# Tuning a minibinder against a TF-B3 domain-containing protein

Target sequence, from a TF-B3 domain-containing protein of Saliceae: MKEVTKTLITSDIERRLLLPENCLKNFPRGRETFLKIRDEDGIVWTFRCRIPPGKHSKPALYGEYWSIFVRKKGLKAGDIIVIVFNNVVAPAAGPGGDHFEIKVKKTSPETRN

Starting minibinder, 73 residues: MDFKEFVKELFKEWYDEYSEEIKTEKNRLKLGYKFFKKNLDRIKKYFPEDTEEDIYDNMEDPFEHLYVQVVNQ

Co-folded model of the target and the binder:
């Protein structure tokens, strides 16, 4: 089991989530695909995913559902996400059936108000 | 020069040049983009097939994290 941790920046909140290089090694480069990911409430999200072709290029999760996820979880710059890579393929999940989980760690010192 | 070392060296140049001006996020983002464009020929050697937008994304991310590390010391 493998984890990726990222402290979010403003561009992650406003445009797309940029993940560390090489974290999606089995995904095709240079074209769009989809990433299914389960949140802490058990809700499965389908994000558009693209990895530019360059050796050092980072995968991006983007599109309408990333924006909705950001708003629903109240994500802000400085918050931390953890993506867990489960390599178990469920037979009913189909060809893209890798199981990913995403966790949110809120780092706001006052937690608002 | 390996890419991680290059990023750290480039960040040091940027921070040394603009350290007072980049204390606000708005200025940091503006000056980061200007600095990126000024240095694009150096940077794109690490990303020969990527678009400028994708290259900028790959540089913005480590710059912001390095900045946070510096100001939290």
């Amino acid at each position: 089991m493998k984890e990726v941790t990222k402290t979010l920046i403003t561009s992650d909140i406003e445009r797309r989530l940029l993940l560390p290089e090489n974290c999606l090694k089995n995904f095709p480069r240079g074209r769009e695909t989809f990433l299914k990911i389960r949140d802490e409430d058990g809700i499965v999200w389908t994000f558009r995913c693209r990895i530019p072709p360059g050796k050092h290029s980072k995968p991006a999760l983007y599109g309408e559902y990333w924006s909705i996820f950001v708003r629903k979880k109240g994500l802000k710059a400085g918050d931390i996400i953890v993506i867990v890579f489960n390599n178990v393929v469920a037979p009913a999940a189909g060809p893209g059936g890798d199981h990913f989980e995403i966790k949110v760690k809120k780092t706001s010192p006052e937690t608002r108000n | 020069m390996d890419f991680k070392e290059f990023v750290k060296e480039l960040f040091k140049e940027w921070y040394d040049e603009y350290s007072e001006e980049i204390k606000t996020e708005k200025n940091r983002l503006k000056l980061g983009y200007k600095f990126f464009k000024k240095n694009l020929d150096r940077i794109k050697k690490y990303f020969p097939e990527d678009t400028e937008e994708d290259i900028y994304d790959n540089m913005e991310d480590p710059f912001e994290h390095l900045y946070v590390q510096v100001v939290n010391q």

All structures and binding effects described here were computed, and none should be taken as a laboratory measurement.

The site on the target was rich in positive charge, supplied by Lys6, Arg15, Arg16, Arg50 and Lys58. Target Ile9 and Leu18 offered nonpolar surface, and a loop running from Pro52 to Lys58 provided both packing and hydrogen-bonding partners. The starting binder met this site mainly through helix 3, which presented Asp54, Asp57, Glu60 and Asp61, and through the loop preceding it. Each trial was compared with the baseline, meaning the best design up to that point.

## Helix 3 and the basic patch

Trial 1 placed Asp54Trp and Asp57Tyr in binder helix 3, and computed binding went down. In the baseline, Asp54 had formed a salt bridge with target Arg50, while Asp57 had paired with target Arg15 and Arg16. The variant could not be placed reliably on the target, so its contacts were unknown. Exchanging small acids for bulky, neutral rings probably cost charge pairing and may have crowded the interface, although the two substitutions could not be judged separately.

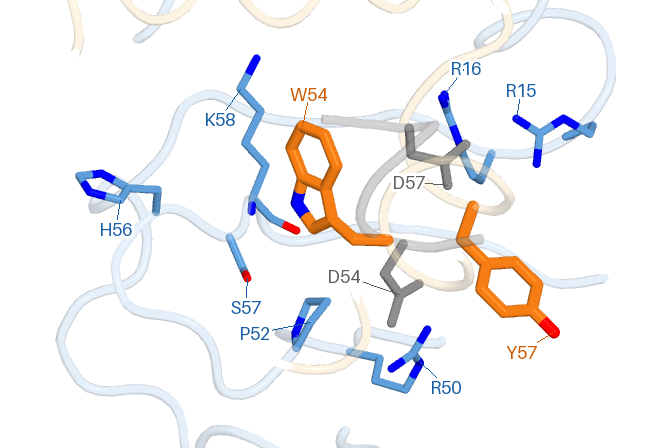
Asp54Trp and Asp57Tyr, overlaid on the baseline pose, with old side chains in gray, new ones in orange and target residues, including Arg15, Arg16 and Arg50, in blue. Each close-up shows one of several predicted models, with close polar atoms joined by dashes; some don't hold up in repeat predictions, and the text doesn't count them.

In trial 2, Asp54Ile and Pro62Asp, both in helix 3, produced a predicted gain. Ile54 still rested against target Pro52 but gave up the salt bridge to Arg50. Binder Pro62 had only grazed target Lys58, whereas Asp62 formed a salt bridge with it. The new charge pair, perhaps helped by removing a proline from a helix, may have outweighed the lost one. Both substitutions entered the baseline.

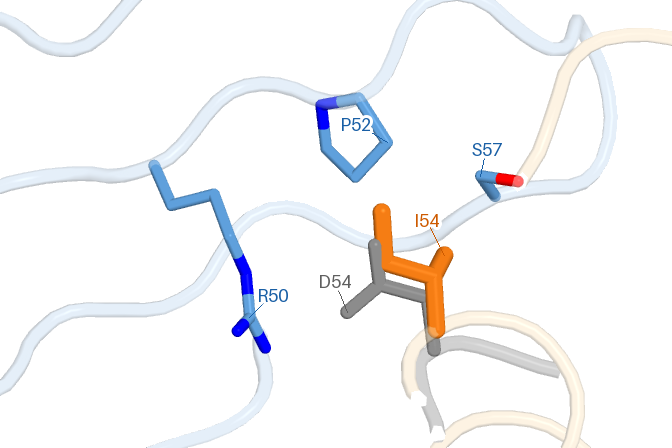
Asp54Ile beside target Arg50, Pro52 and Ser57.

## Along the length of helix 3

Trial 3 tested Val68Ile, toward the C-terminal end of helix 3, and computed binding stayed about the same. Neither valine nor the slightly larger isoleucine held a lasting contact with the target, so the added carbon apparently had little to engage. The baseline kept Val68.

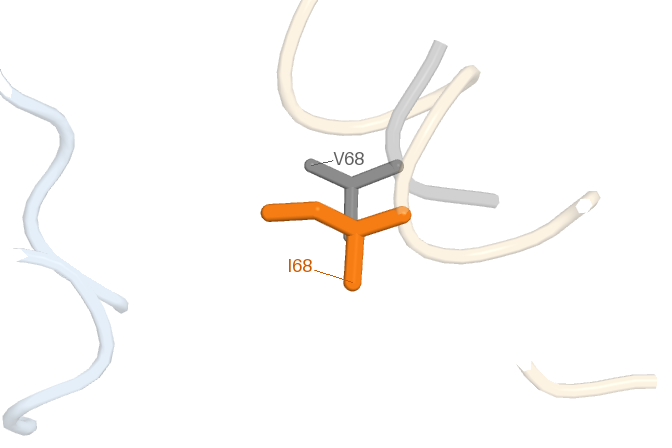
Val68Ile on the binder, with no target residue near enough to be drawn.

His65Gln, about one helical turn earlier, made no appreciable difference to predicted binding in trial 4. His65 had formed a hydrogen bond to the backbone of target Thr7 in the starting design, but it had no persistent partner in this baseline, and glutamine found none either. The substitution was not adopted.

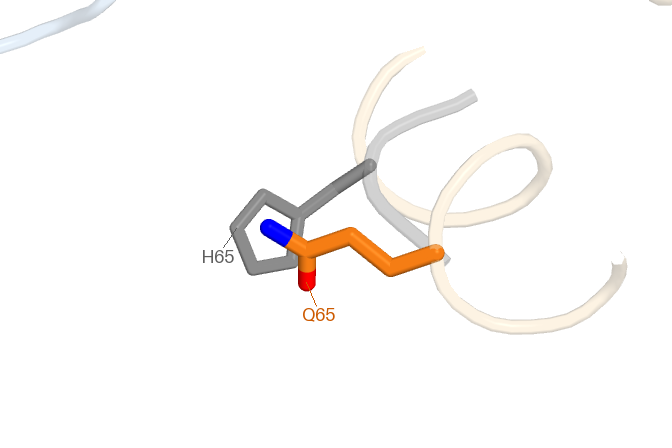
His65Gln on the binder, with no target residue within drawing range.

Trial 5 reversed an earlier change with Ile54Asp and yielded a better predicted binder. Aspartate kept the contact with target Pro52 and recovered the salt bridge to Arg50, while binder Asp57 gained packing against target Arg16. An acid thus seemed to suit this spot better than a hydrophobic side chain. This variant became the baseline and differed from the start only by Pro62Asp, which identified that substitution as the source of the predicted gain in trial 2. A favorable pair had concealed an unfavorable member.

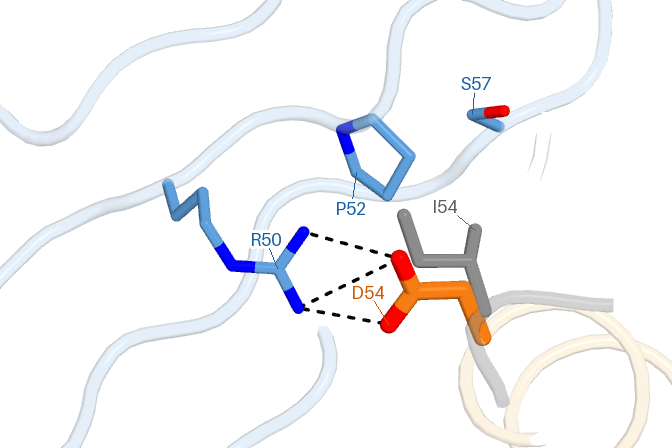
Ile54Asp with target Arg50, Pro52 and Ser57.

Trial 6 combined Thr24Asp, in the loop before helix 2, with Val68Ile, and computed binding went up. Position 24 had no stable target contact before or after, and Ile68 only brushed target Ile9, so the contacts did not explain the result well. Extra negative charge might have helped at a distance from the basic site. Val68Ile alone had been neutral, but on a different baseline, which left the credit uncertain. Both substitutions were carried forward.

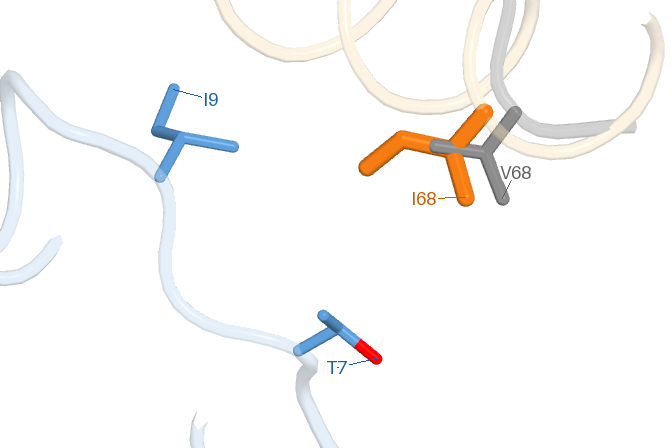
Val68Ile near target Thr7 and Ile9.

## The binder's loops and the Thr7 strand

Trial 7 paired Asp50Ile, in the loop before helix 3, with Asp57Tyr, and the predicted loss was large. Asp50 had made hydrogen bonds to target Ser57 and the backbone of Gly54, which an isoleucine side chain cannot form. Tyrosine at 57 removed the charge facing target Arg15 and Arg16. No dependable bound arrangement emerged, just as in the earlier trial containing Asp57Tyr. That pattern cast suspicion on the tyrosine, though it had a companion each time. The baseline was retained.

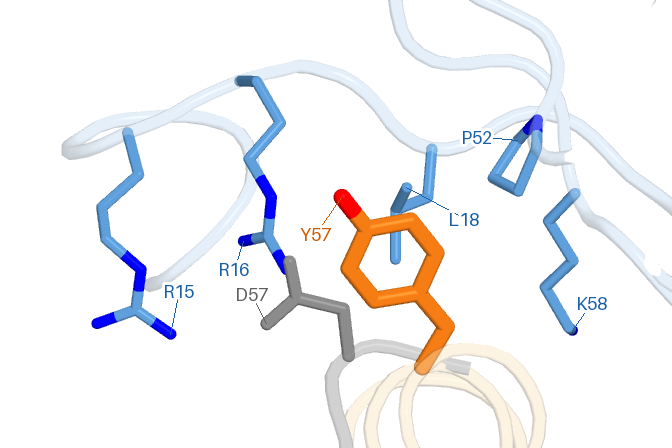
Asp57Tyr among target Arg15, Arg16, Leu18, Pro52 and Lys58.

With His65Trp in helix 3, the design in trial 8 was expected to be a weaker binder. In this baseline His65 was again hydrogen-bonded to the backbone of Thr7, on a target strand, whereas tryptophan made no sustained contact. Binder Asn58 also lost its hydrogen bond to the backbone of target Lys58. The larger ring probably could not present a polar group to the strand in the same way, and His65 stayed.

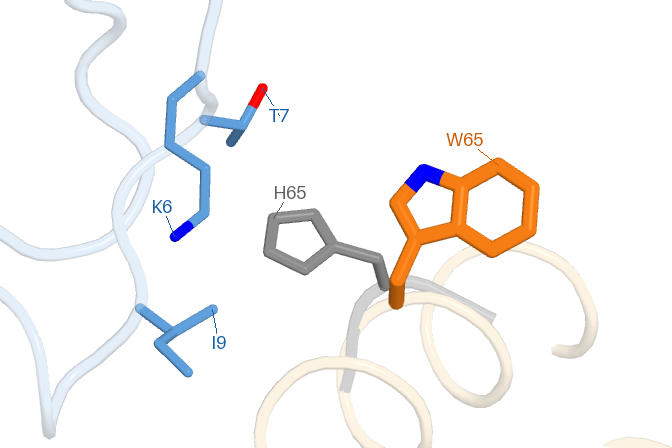
His65Trp alongside target Lys6, Thr7 and Ile9.

Trial 9 introduced Asp2Glu at the binder's N-terminal loop, leaving computed binding essentially unchanged. Neither residue engaged the target consistently, and the charge was preserved, so the interface presumably felt little difference. Asp2 remained in the baseline.

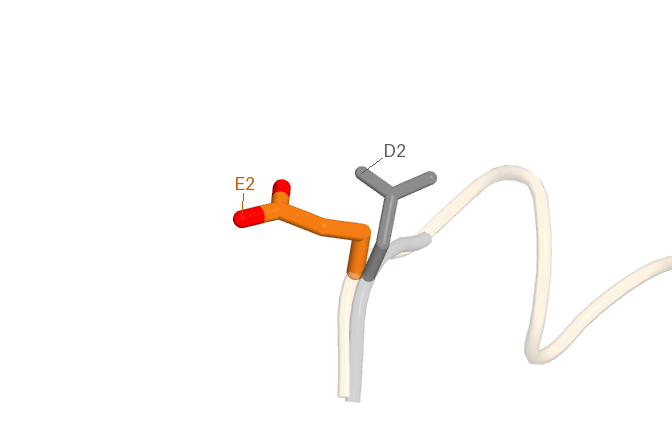
Asp2Glu on the binder, with no target residue close enough to appear.

## The acidic face and the surface around Ile9

Asp54Asn and Glu64Met, both in helix 3, made a poorer predicted binder in trial 10. Asparagine preserved the packing against target Pro52 but lost the salt bridge to Arg50, while methionine lay against target Ile9 as glutamate had. Because asparagine is nearly the shape of aspartate without its charge, the result agreed with trial 5 in suggesting that charge mattered at position 54. A cost from Glu64Met could not be excluded, and neither change was kept.

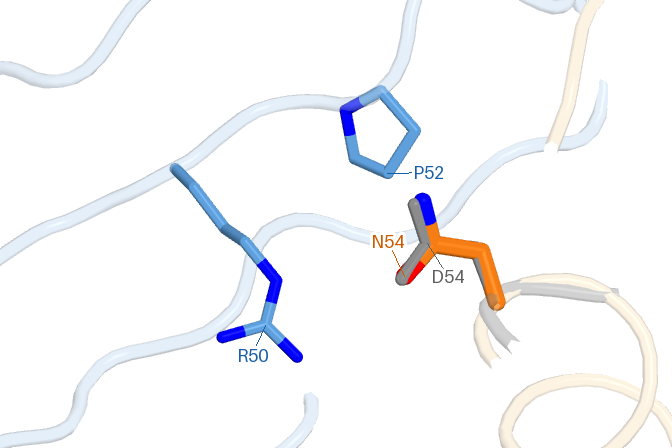
Asp54Asn next to target Arg50 and Pro52.

Trial 11 made Tyr46Phe in helix 2 and Asp61Glu in helix 3, and computed binding fell sharply. Tyr46 had packed against target His56, which phenylalanine scarcely reached. Glu61 retained the salt bridges to target Lys6 and Lys58, stayed near Leu18 and the like-charged Asp12, and added packing against Ile9 and Lys58. Elsewhere, however, hydrogen bonds disappeared between binder Glu60 and target Ser11 and between binder His65 and target Thr7. The longer acid may have nudged the helix out of alignment, although Tyr46Phe could also have contributed. The pair was dropped.

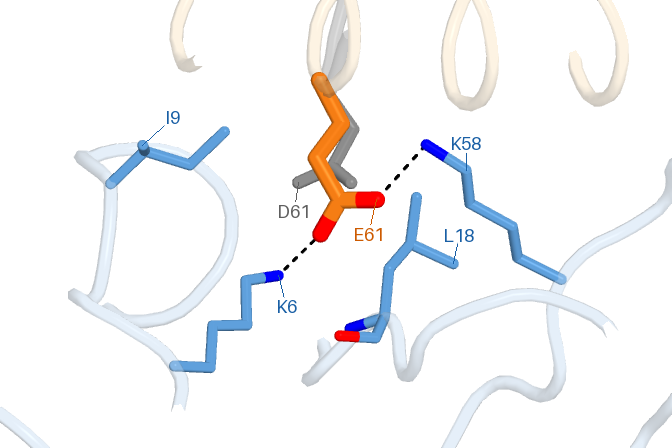
Asp61Glu with target Lys6, Ile9, Leu18 and Lys58.

Trial 12 brought together Glu25Phe in helix 2 with Glu64Lys and Ile68Val in helix 3, giving a much poorer predicted binder. In the baseline, Glu25 had hydrogen-bonded to target Thr10, and Glu64 had leaned on target Ile9, which Ile68 touched lightly. The variant's position was too uncertain for new contacts to be read. Removing two acids and adding a lysine plausibly made the binder less compatible with the positive site, but no single substitution could be blamed. The baseline stood.

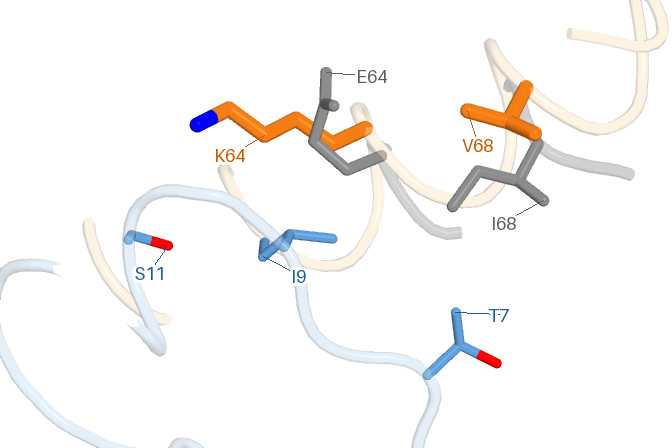
Glu64Lys and Ile68Val near target Thr7, Ile9 and Ser11.

## Helix 1 and the polar contacts of helix 3

In trial 13, Trp14Phe and Glu17Leu in helix 1 accompanied His65Gln, and the result was expected to be a stronger binder. Neither helix 1 position had a regular target partner before or after. Gln65 maintained the hydrogen bond to the backbone of target Thr7, and binder Ile68 gained packing against that threonine. Binder Asn58 lost its hydrogen bond to the target Lys58 backbone, suggesting that this bond was dispensable. Glutamine may have let the helix end settle against the strand, or the helix 1 changes may have acted through the binder's own fold. All three passed into the baseline, with their contributions unresolved.

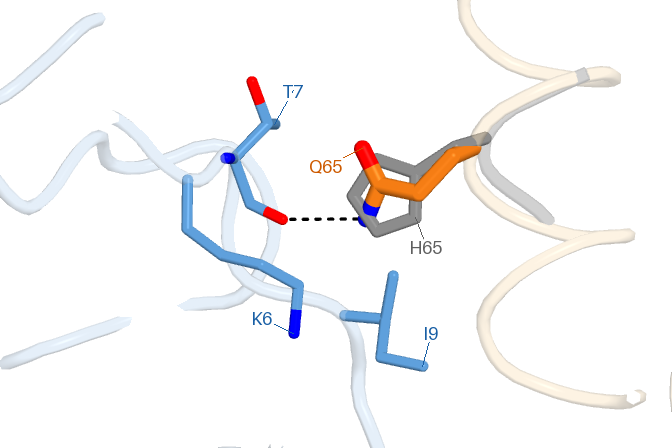
His65Gln beside target Lys6, Thr7 and Ile9.

Trial 14 combined Glu25Tyr in helix 2, Glu49Asp in the following loop and Glu60Ala in helix 3, for a predicted loss. Tyr25 replaced the hydrogen bond to target Thr10 with packing, and Asp49 still lay against target Pro53. Alanine at 60 gave up the hydrogen bond to target Ser11 and the salt bridges to Arg15 and Arg16, which seemed the likeliest cost. Binder Ile68 also lost its packing against target Thr7. New packing between binder Asp50 and target Pro53, and the return of the Asn58 bond to target Lys58, were not enough to compensate. The variant was set aside.

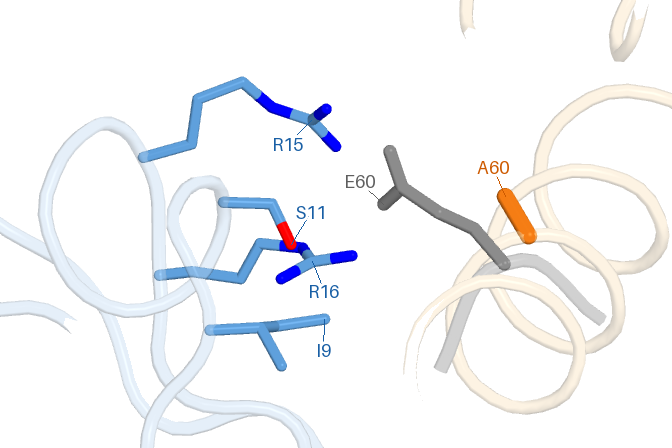
Glu60Ala facing target Ile9, Ser11, Arg15 and Arg16.

## Around target His56 and Lys58

Trial 15 introduced Phe47His in the loop after helix 2, along with Asn58Ser and Gln65Trp in helix 3, and computed binding went far down. In the baseline, these positions had met target His56, Lys58 and Thr7. The binder now sat differently: His47 lay against target Thr10, Ser58 hydrogen-bonded to target Ser11 and Arg16, and Trp65 rested on target Arg50. Binder Glu49, Asp50 and Ile68 lost their respective contacts with target Pro53, Ser57 and Thr7. The new contacts therefore appeared to reflect a displaced, less favorable arrangement, and none of the substitutions was retained.

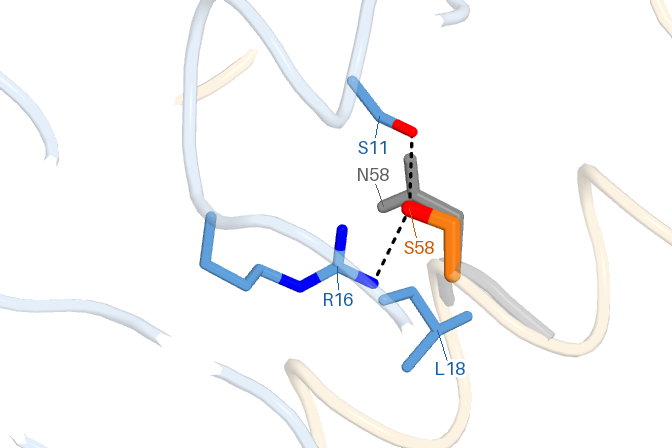
Asn58Ser with target Ser11, Arg16 and Leu18, the baseline binder overlaid on the variant's pose.

Glu25Asn in helix 2 and Asp61Glu in helix 3 led to a large predicted loss in trial 16. Asn25 did not keep the hydrogen bond to target Thr10. Glu61 still paired with target Lys6 and remained near Asp12, but it lost the packing against Leu18 and touched Lys58 without a salt bridge. Both variants containing Asp61Glu had now fared very poorly, suggesting that the shorter acid fitted better between the lysines, although the substitution was never tested alone. The baseline was unchanged.

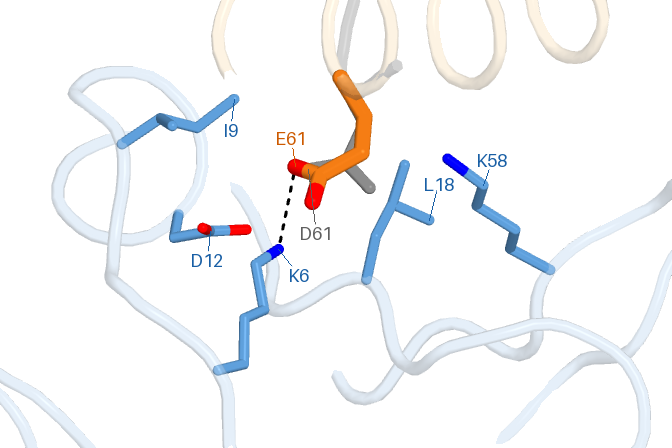
Asp61Glu among target Lys6, Ile9, Asp12, Leu18 and Lys58.

## The whole interface

The best design overall came from trial 13: MDFKEFVKELFKEFYDLYSEEIKDEKNRLKLGYKFFKKNLDRIKKYFPEDTEEDIYDNMEDDFEQLYIQVVNQ

It carried Trp14Phe, Glu17Leu, Thr24Asp, Pro62Asp, His65Gln and Val68Ile. It was a far better predicted binder than the start, and its interface was modelled with confidence.

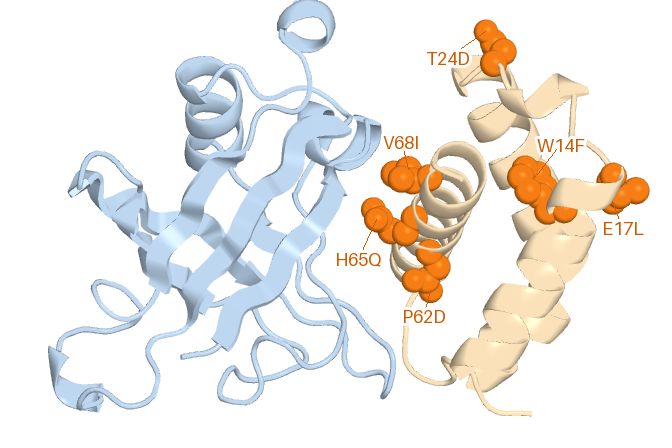
The whole final complex, with the target in pale blue, the binder in pale orange and side chains that differ from the start as orange spheres.

The predictions favored an acidic helix 3 matched to the target's basic residues. Binder Asp54 paired with target Arg50, binder Asp57 and Glu60 with Arg15 and Arg16, binder Asp61 with Lys6 and Lys58, and binder Asp62 with Lys58. The evidence was cleanest for aspartate at 54 and 62, where its effect was isolated.

Around those charges, the favored design placed aromatic Phe3, Tyr46 and Phe47 against target His56, and used the small polar side chains of Asp50 and Asn58 to hydrogen-bond to the same target loop. Binder Glu25 bonded to target Thr10, while binder Glu49, Glu64 and Ile68 packed against target Pro53, Ile9 and Thr7, respectively. At position 65, either glutamine or histidine could reach the Thr7 backbone.

The predictions argued against tryptophan at 65 and against neutral replacements for Asp54. With less certainty, because the changes came in combinations, they also disfavored removing the acids at 25, 50, 57 and 60, reversing the charge at 64, and lengthening Asp61 to glutamate.